A helical minibinder against a Cytophagales sulfurtransferase

The starting design was a 67-residue minibinder that laid two helices and their connecting loop against a mostly helical patch of a sulfurtransferase from Cytophagales.

Target sequence, possibly one domain of the protein: MKQIIEIELFDIEKLKNFLVVDIREREEFLEKNIGGINIPAHEITTRIAEIEAKENLVIVCSNGLRSSIMARVIHKKIPTANVYHLSEGIFQ

Starting design: MSREERIAELRESIRSRIAVMATLIAIHKFLKADGGATQRDINGIKQWYKDIFEKKERYKRELAAVL

The two are predicted to dock like this:
């Protein structure tokens, strides 16, 4: 199993061909986000097909805690993807 | 916002939090079944569950006050 790669906001600009997956609630996403797709954590399993084909996934939340857990879940469900985790979240 | 709109919003917020809590239980079981749950994972899931539970309880109190 590939390792999850921990990155910070500045590192995202160095990535190519990636999708940001924001696992926060819809209301949080609508208020402020850094783009990508919003799939709240409780919808990930049923909506995995929406991100399954993408090579590089960047898993984010507010401060990195929720997204750390969800990055591990997504990584196990899509073992072929390169999973990046925004370790400090979108607000630091 | 009308009183009825506020009630509907609060009920949806409660329902959504319950769905998140159920999801966290399932994630914990999934990670344990795969043999990958660390103590950090367990602590993180517990804290996340607690935060959602407290939000759900707050919304329940707000709903009771509007009803």
């Amino acid at each position: 199993m590939k390792q999850i790669i921990e990155i910070e906001l500045f590192d995202i600009e160095k990535l190519k061909n990636f999708l940001v997956v924001d696992i926060r609630e819809r209301e949080e996403f609508l208020e402020k986000n850094i783009g990508g797709i919003n799939i709240p954590a409780h919808e990930i399993t049923t909506r995995i097909a929406e991100i399954e084909a993408k090579e590089n996934l960047v898993i984010v939340c507010s401060n990195g805690l929720r997204s750390s857990i969800m990055a591990r879940v997504i990584h196990k469900k899509i073992p072929t993807a390169n999973v990046y985790h925004l370790s400090e979240g979108i607000f630091q | 916002m009308s009183r009825e709109e506020r009630i509907a919003e609060l009920r949806e917020s409660i329902r959504s939090r319950i769905a998140v809590m159920a999801t966290l239980i399932a994630i914990h079981k999934f990670l344990k079944a795969d043999g990958g749950a660390t103590q950090r994972d367990i602590n993180g899931i517990k804290q996340w569950y607690k935060d959602i539970f407290e939000k759900k309880e707050r919304y329940k109190r707000e709903l009771a006050a509007v009803l």

On the binder's first helix, Val20 and Thr23 rested against target His42, Ile27 against Met70 and Val73, and Phe30 against Lys76. The loop reached target Arg72 and Lys76. On the second helix, Asp41 paired with target Arg72, Ile45 met Ile69, and Trp48 lay among target Ala41, Arg66, Ile69 and Met70. All structures and outcomes here were computed, and none was measured in a laboratory.

Valine in place of Ser16, on the first helix, was predicted to boost binding greatly. Serine had grazed target His42, and valine grazed both His42 and Glu25. Such light contacts hardly explain the gain, though a less polar side chain may suit the spot. This design became the baseline, the best so far, on which new mutations were made and judged.

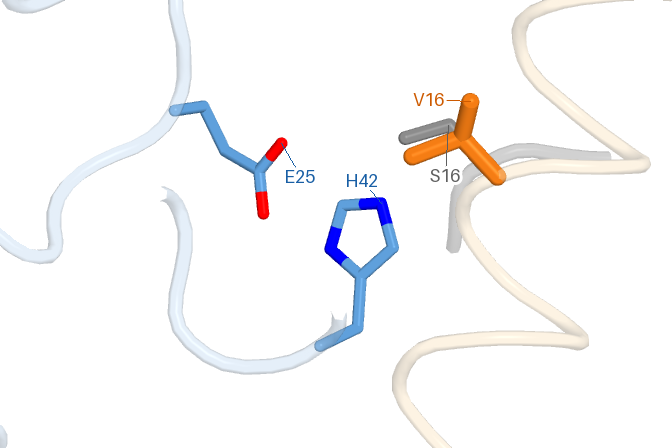
Valine (orange) in place of Ser16 (gray), with target Glu25 and His42 (blue). Each close-up shows one of several predicted models, with close polar atoms joined by dashes; the text goes by what most predictions agree on, which may be fewer bonds.

Lysine in place of Ile45, on the second helix, was predicted to impair binding and was dropped. Isoleucine had nestled against target Ile69, which lysine only brushed. A charge probably sits poorly beside that hydrophobic side chain.

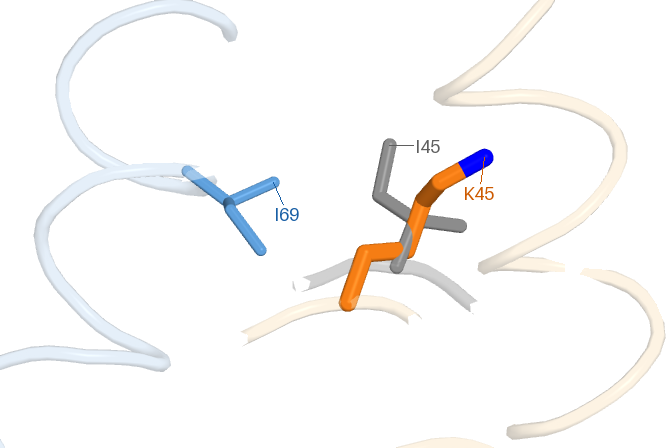
Lysine in place of Ile45, with target Ile69.

Tyrosine in place of Trp48 brought a large predicted loss. Tryptophan had spanned four target residues, whereas the variant could not be placed reliably on the target. The smaller, more polar ring may be unable to cover that mostly nonpolar surface. Trp48 stayed.

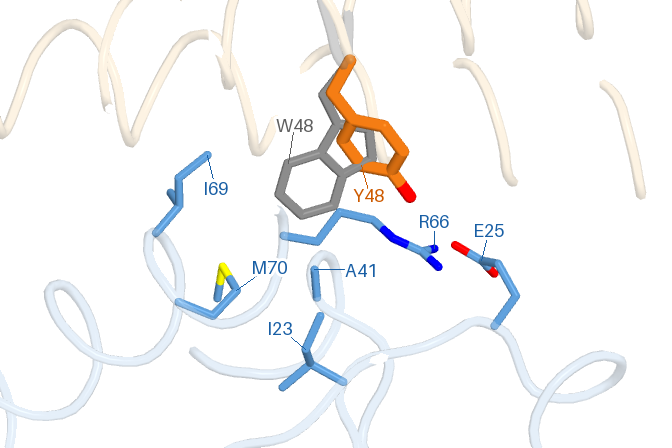
Tyrosine in place of Trp48, laid onto the earlier pose, with target Ile23, Glu25, Ala41, Arg66, Ile69 and Met70.

Glutamine in place of Ala19 with histidine in place of Val20 left predicted binding about the same, and neither was kept. Both first-helix positions leaned on target His42 before and after, suggesting room there for larger, polar side chains.

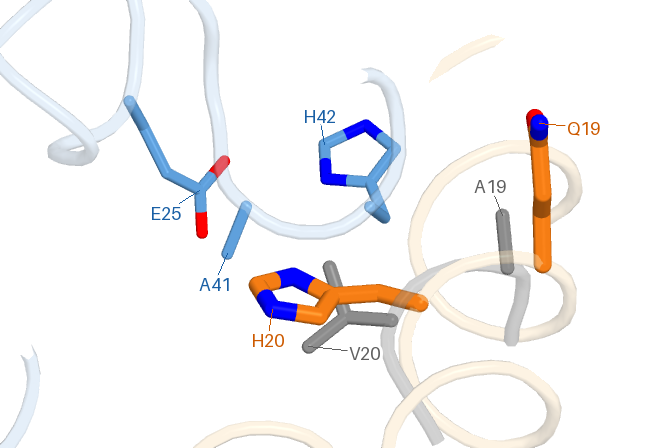
Glutamine in place of Ala19 and histidine in place of Val20, with target Glu25, Ala41 and His42.

With alanine in place of Asp41, the design was predicted to bind worse. Aspartate had lain against target Arg72 and formed a salt bridge with it, while alanine merely skimmed Ile69. Binder Leu31 also lost touch with Arg72, so the cost may reflect packing as well as charge. Aspartate was retained.

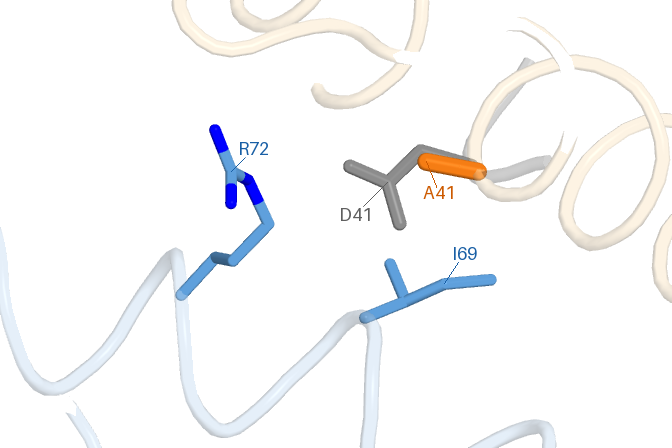
Alanine in place of Asp41, with target Ile69 and Arg72.

Proline in place of Arg17 and tyrosine in place of Phe30, both on the first helix, made little predicted difference. The salt bridge from Arg17 to target Glu25 vanished, while tyrosine kept the contacts with target Val73 and Lys76, reached Lys77 and added a backbone hydrogen bond to Lys76. The effects may have cancelled, and the baseline stood.

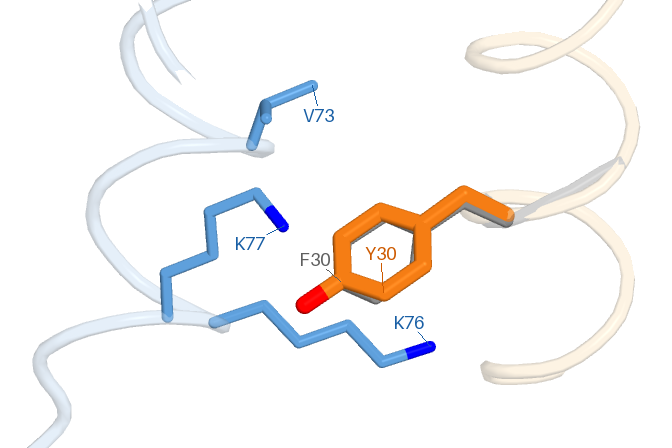
Tyrosine in place of Phe30, with target Val73, Lys76 and Lys77.

Valine in place of Ile27 with glutamate in place of Gly35 was predicted to improve binding, and both entered the baseline. Valine held on to target Val73 but gave up Met70, and loop position 35 had no lasting contact either way. Nearby, binder Leu31 moved from target Arg72 to Ile69, Phe30 gained Arg72, and Asp34 switched its salt bridge from Lys76 to Arg72. This resettling may have helped, but neither mutation can be credited alone.

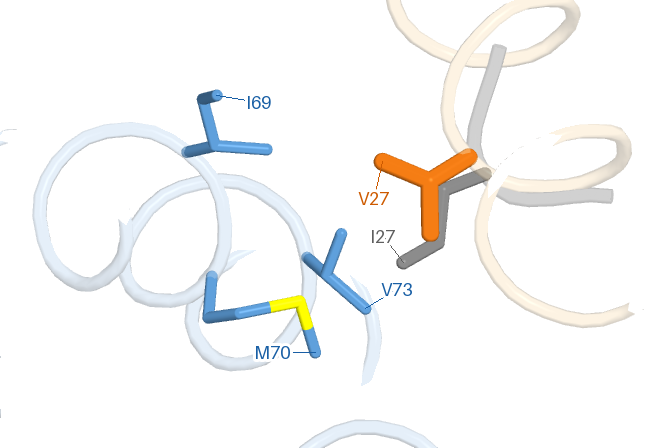
Valine in place of Ile27, with target Ile69, Met70 and Val73.

A design with threonine in place of Val16, valine in place of Arg17, asparagine in place of Thr38 and leucine in place of Arg40 was expected to be a much weaker binder and was set aside. Positions 16 and 38 kept their faint contacts, but Arg17's salt bridge to target Glu25 and Arg40's contact with target Leu65 disappeared. Arg17 had been replaced before without net harm, so its bridge alone is an unlikely explanation.

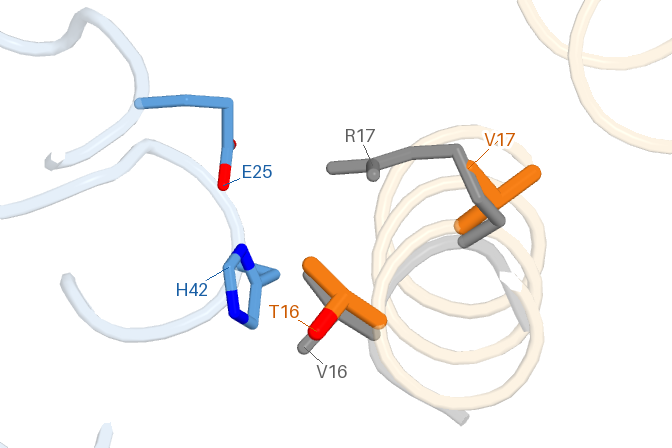
Threonine in place of Val16 and valine in place of Arg17, with target Glu25 and His42.

Glutamine in place of Val20, leucine in place of Phe30, isoleucine in place of Leu31 and tryptophan in place of Ala37 were together predicted to diminish binding sharply. Glutamine added a hydrogen bond to target Glu25, and tryptophan, like alanine, hardly reached Arg72. However, binder positions 30 and 34 let go of Arg72, and position 31 left target Ile69. Looser packing at the end of the first helix is a plausible cause. None was kept.

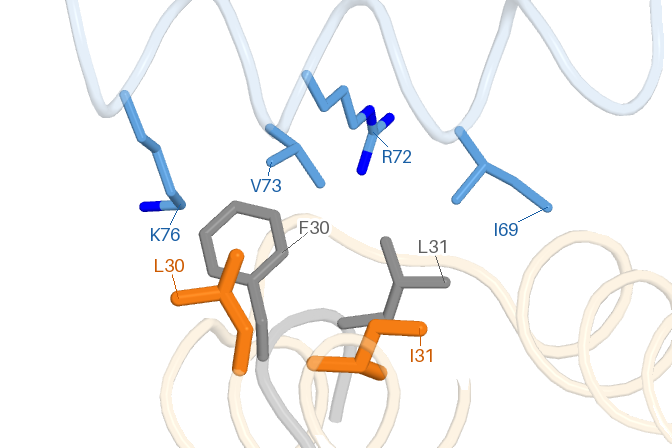
Leucine in place of Phe30 and isoleucine in place of Leu31, with target Ile69, Arg72, Val73 and Lys76.

Glutamate in place of Arg17, threonine in place of Val20, asparagine in place of Gly36 and alanine in place of Ile45 gave a predicted gain, and all four joined the baseline. Their own contacts do not explain it. Glu17 faced the like charge of target Glu25, Thr20 and Ala45 eased away from target His42 and Ile69, and Asn36 preserved the loop's backbone hydrogen bond to Arg72. Compensation may have come from binder Lys55, which now paired with Glu25, and Leu31, which regained Arg72, although Asp41 lost its salt bridge.

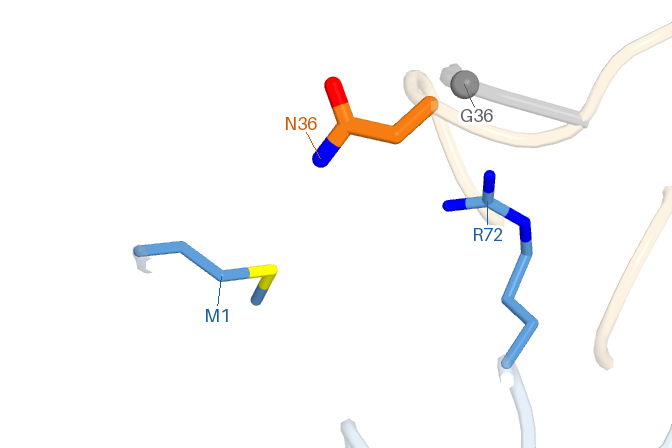
Asparagine in place of Gly36, with target Met1 and Arg72.

With serine in place of Thr20, tyrosine in place of both Phe30 and Gly44, and methionine in place of Ala45, the design was predicted to bind far worse and was discarded. Ser20 hydrogen-bonded to target His42, Tyr44 reached Leu65 and Arg66, and Met45 pressed on Ile69. Yet position 30 lost target Arg72 and Val73, and binder Lys55 lost Glu25. Added bulk on the second helix may have shifted the binder.

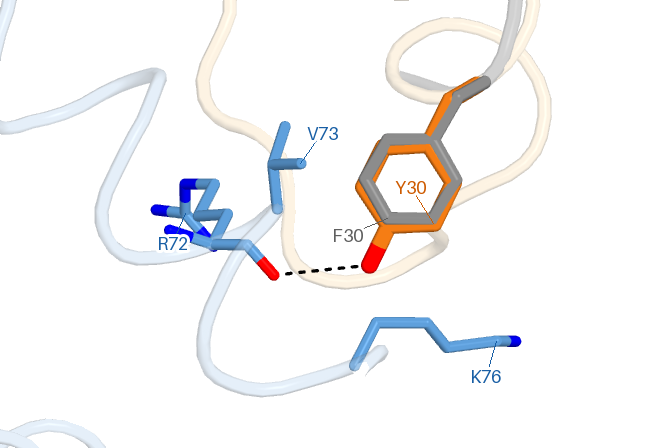
Tyrosine in place of Phe30, with target Arg72, Val73 and Lys76.

Methionine in place of Phe30 with glycine in place of Asn36 was predicted to bind about equally well, so the baseline held. Methionine covered target Val73 and Lys76, though not Arg72. Glycine kept the hydrogen bond to Arg72, as befits a bond made through the backbone.

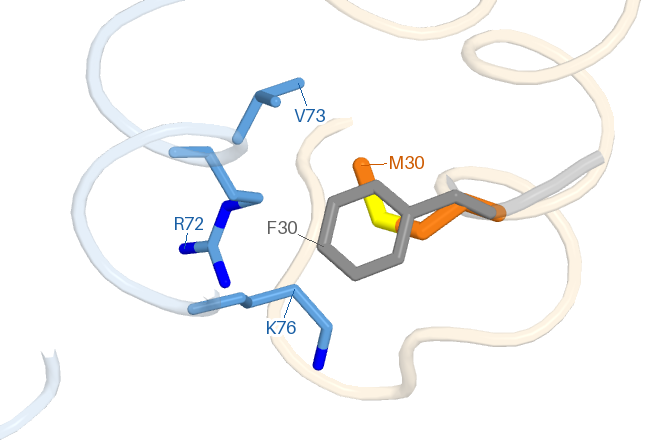
Methionine in place of Phe30, with target Arg72, Val73 and Lys76.

Aspartate in place of both Val27 and Trp48, lysine in place of Asn36 and glutamate in place of Ala37 produced a steep predicted loss and were not adopted. No dependable model of the complex emerged. Val27 had covered target Val73, and Trp48 its original patch plus target Ile23, so putting charges on these nonpolar surfaces was probably costly.

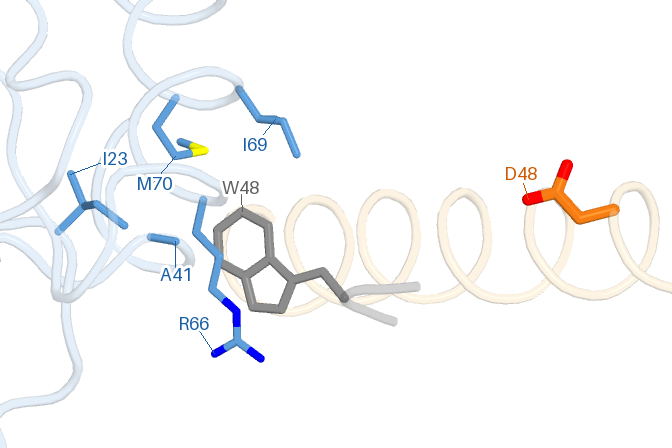
Aspartate in place of Trp48, laid onto the earlier pose, with target Ile23, Ala41, Arg66, Ile69 and Met70.

Asparagine in place of Glu17 left predicted binding essentially unchanged. It removed the negative charge near target Glu25 and formed no stable contact, suggesting that any repulsion had cost little. Glu17 remained.

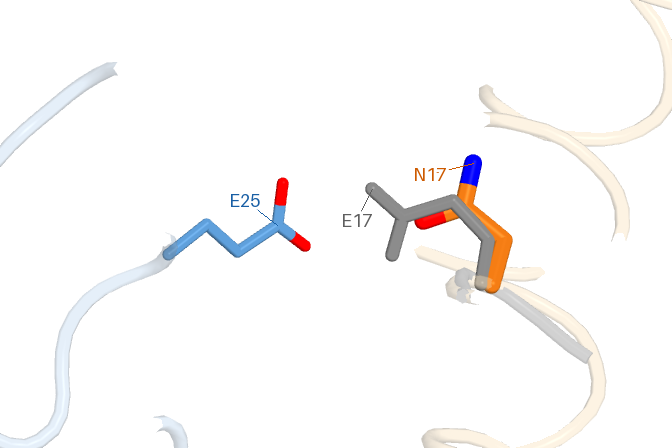
Asparagine in place of Glu17, with target Glu25.

Serine in place of Leu31 was expected to make a weaker binder, and leucine stayed. Leucine had fitted against target Ile69 and Arg72, while serine scarcely reached Ile69. The lost hydrophobic packing apparently outweighed the return of binder Asp41's salt bridge.

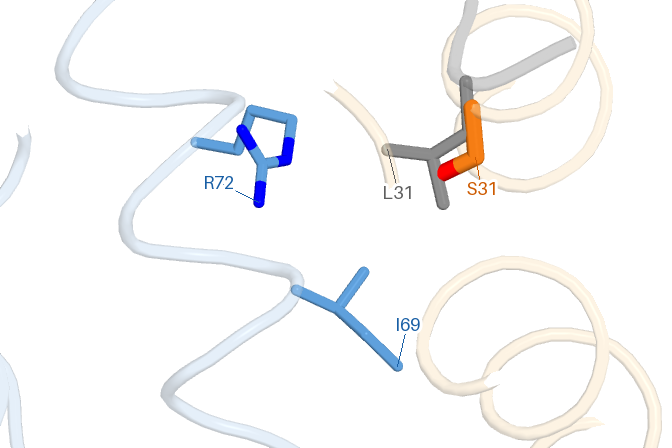
Serine in place of Leu31, with target Ile69 and Arg72.

Lysine in place of Ala45 was predicted to diminish binding and was not kept. Both residues only brushed target Ile69. Binder Asp41 regained target Arg72 but lost a hydrogen bond to Ser68, and Leu31 came away from Ile69 and Arg72. Lysine had now trailed both isoleucine and alanine here, which points to its charge or length.

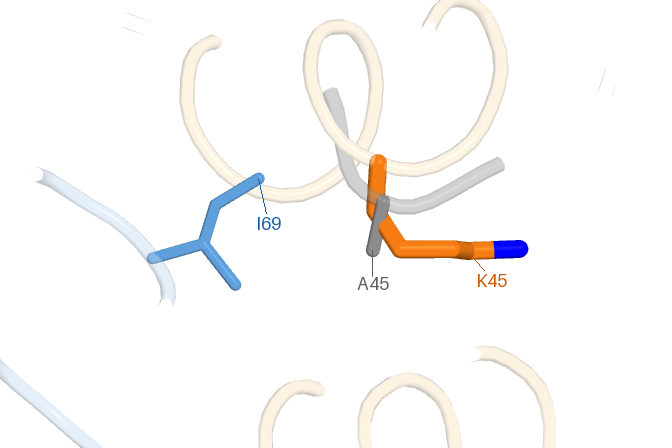
Lysine in place of Ala45, with target Ile69.

The best design overall carried Val16, Glu17, Thr20, Val27, Glu35, Asn36 and Ala45. It had a confidently modelled interface and was predicted to bind far better than the start.

Final design: MSREERIAELRESIRVEIATMATLIAVHKFLKADENATQRDINGAKQWYKDIFEKKERYKRELAAVL

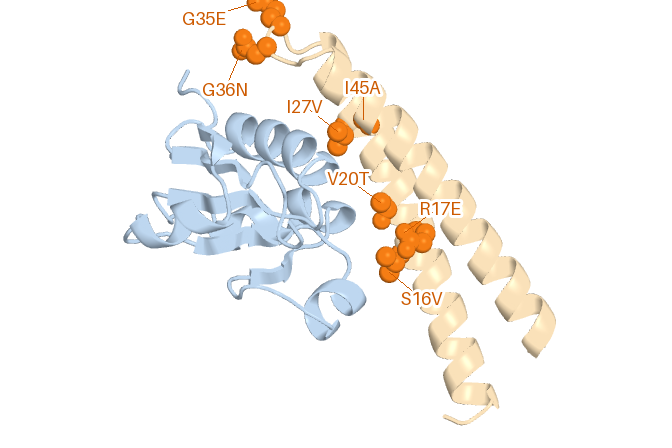
The final complex, with the target pale blue, the binder pale orange and side chains that differ from the start as orange spheres.

Against this target, the predictions favored a hydrophobic core of binder residues: tryptophan at 48 over target Ile23, Ala41, Arg66, Ile69 and Met70, leucine at 31 against Ile69 and Arg72, and nonpolar side chains at 27 and 30 over Val73. Valine was strongly preferred to serine at binder position 16. Around this core they favored aspartate at 41, near target Ser68 and Arg72. The best model also had a backbone hydrogen bond from position 36 to Arg72, and salt bridges from binder Asp34, Asp51 and Lys55 to target Arg72, Arg66 and Glu25, respectively. The predictions argued against replacing Trp48, shrinking Leu31 or Asp41, and putting lysine at 45, and less certainly against a charge at 27 or added bulk at 44 and 45 together.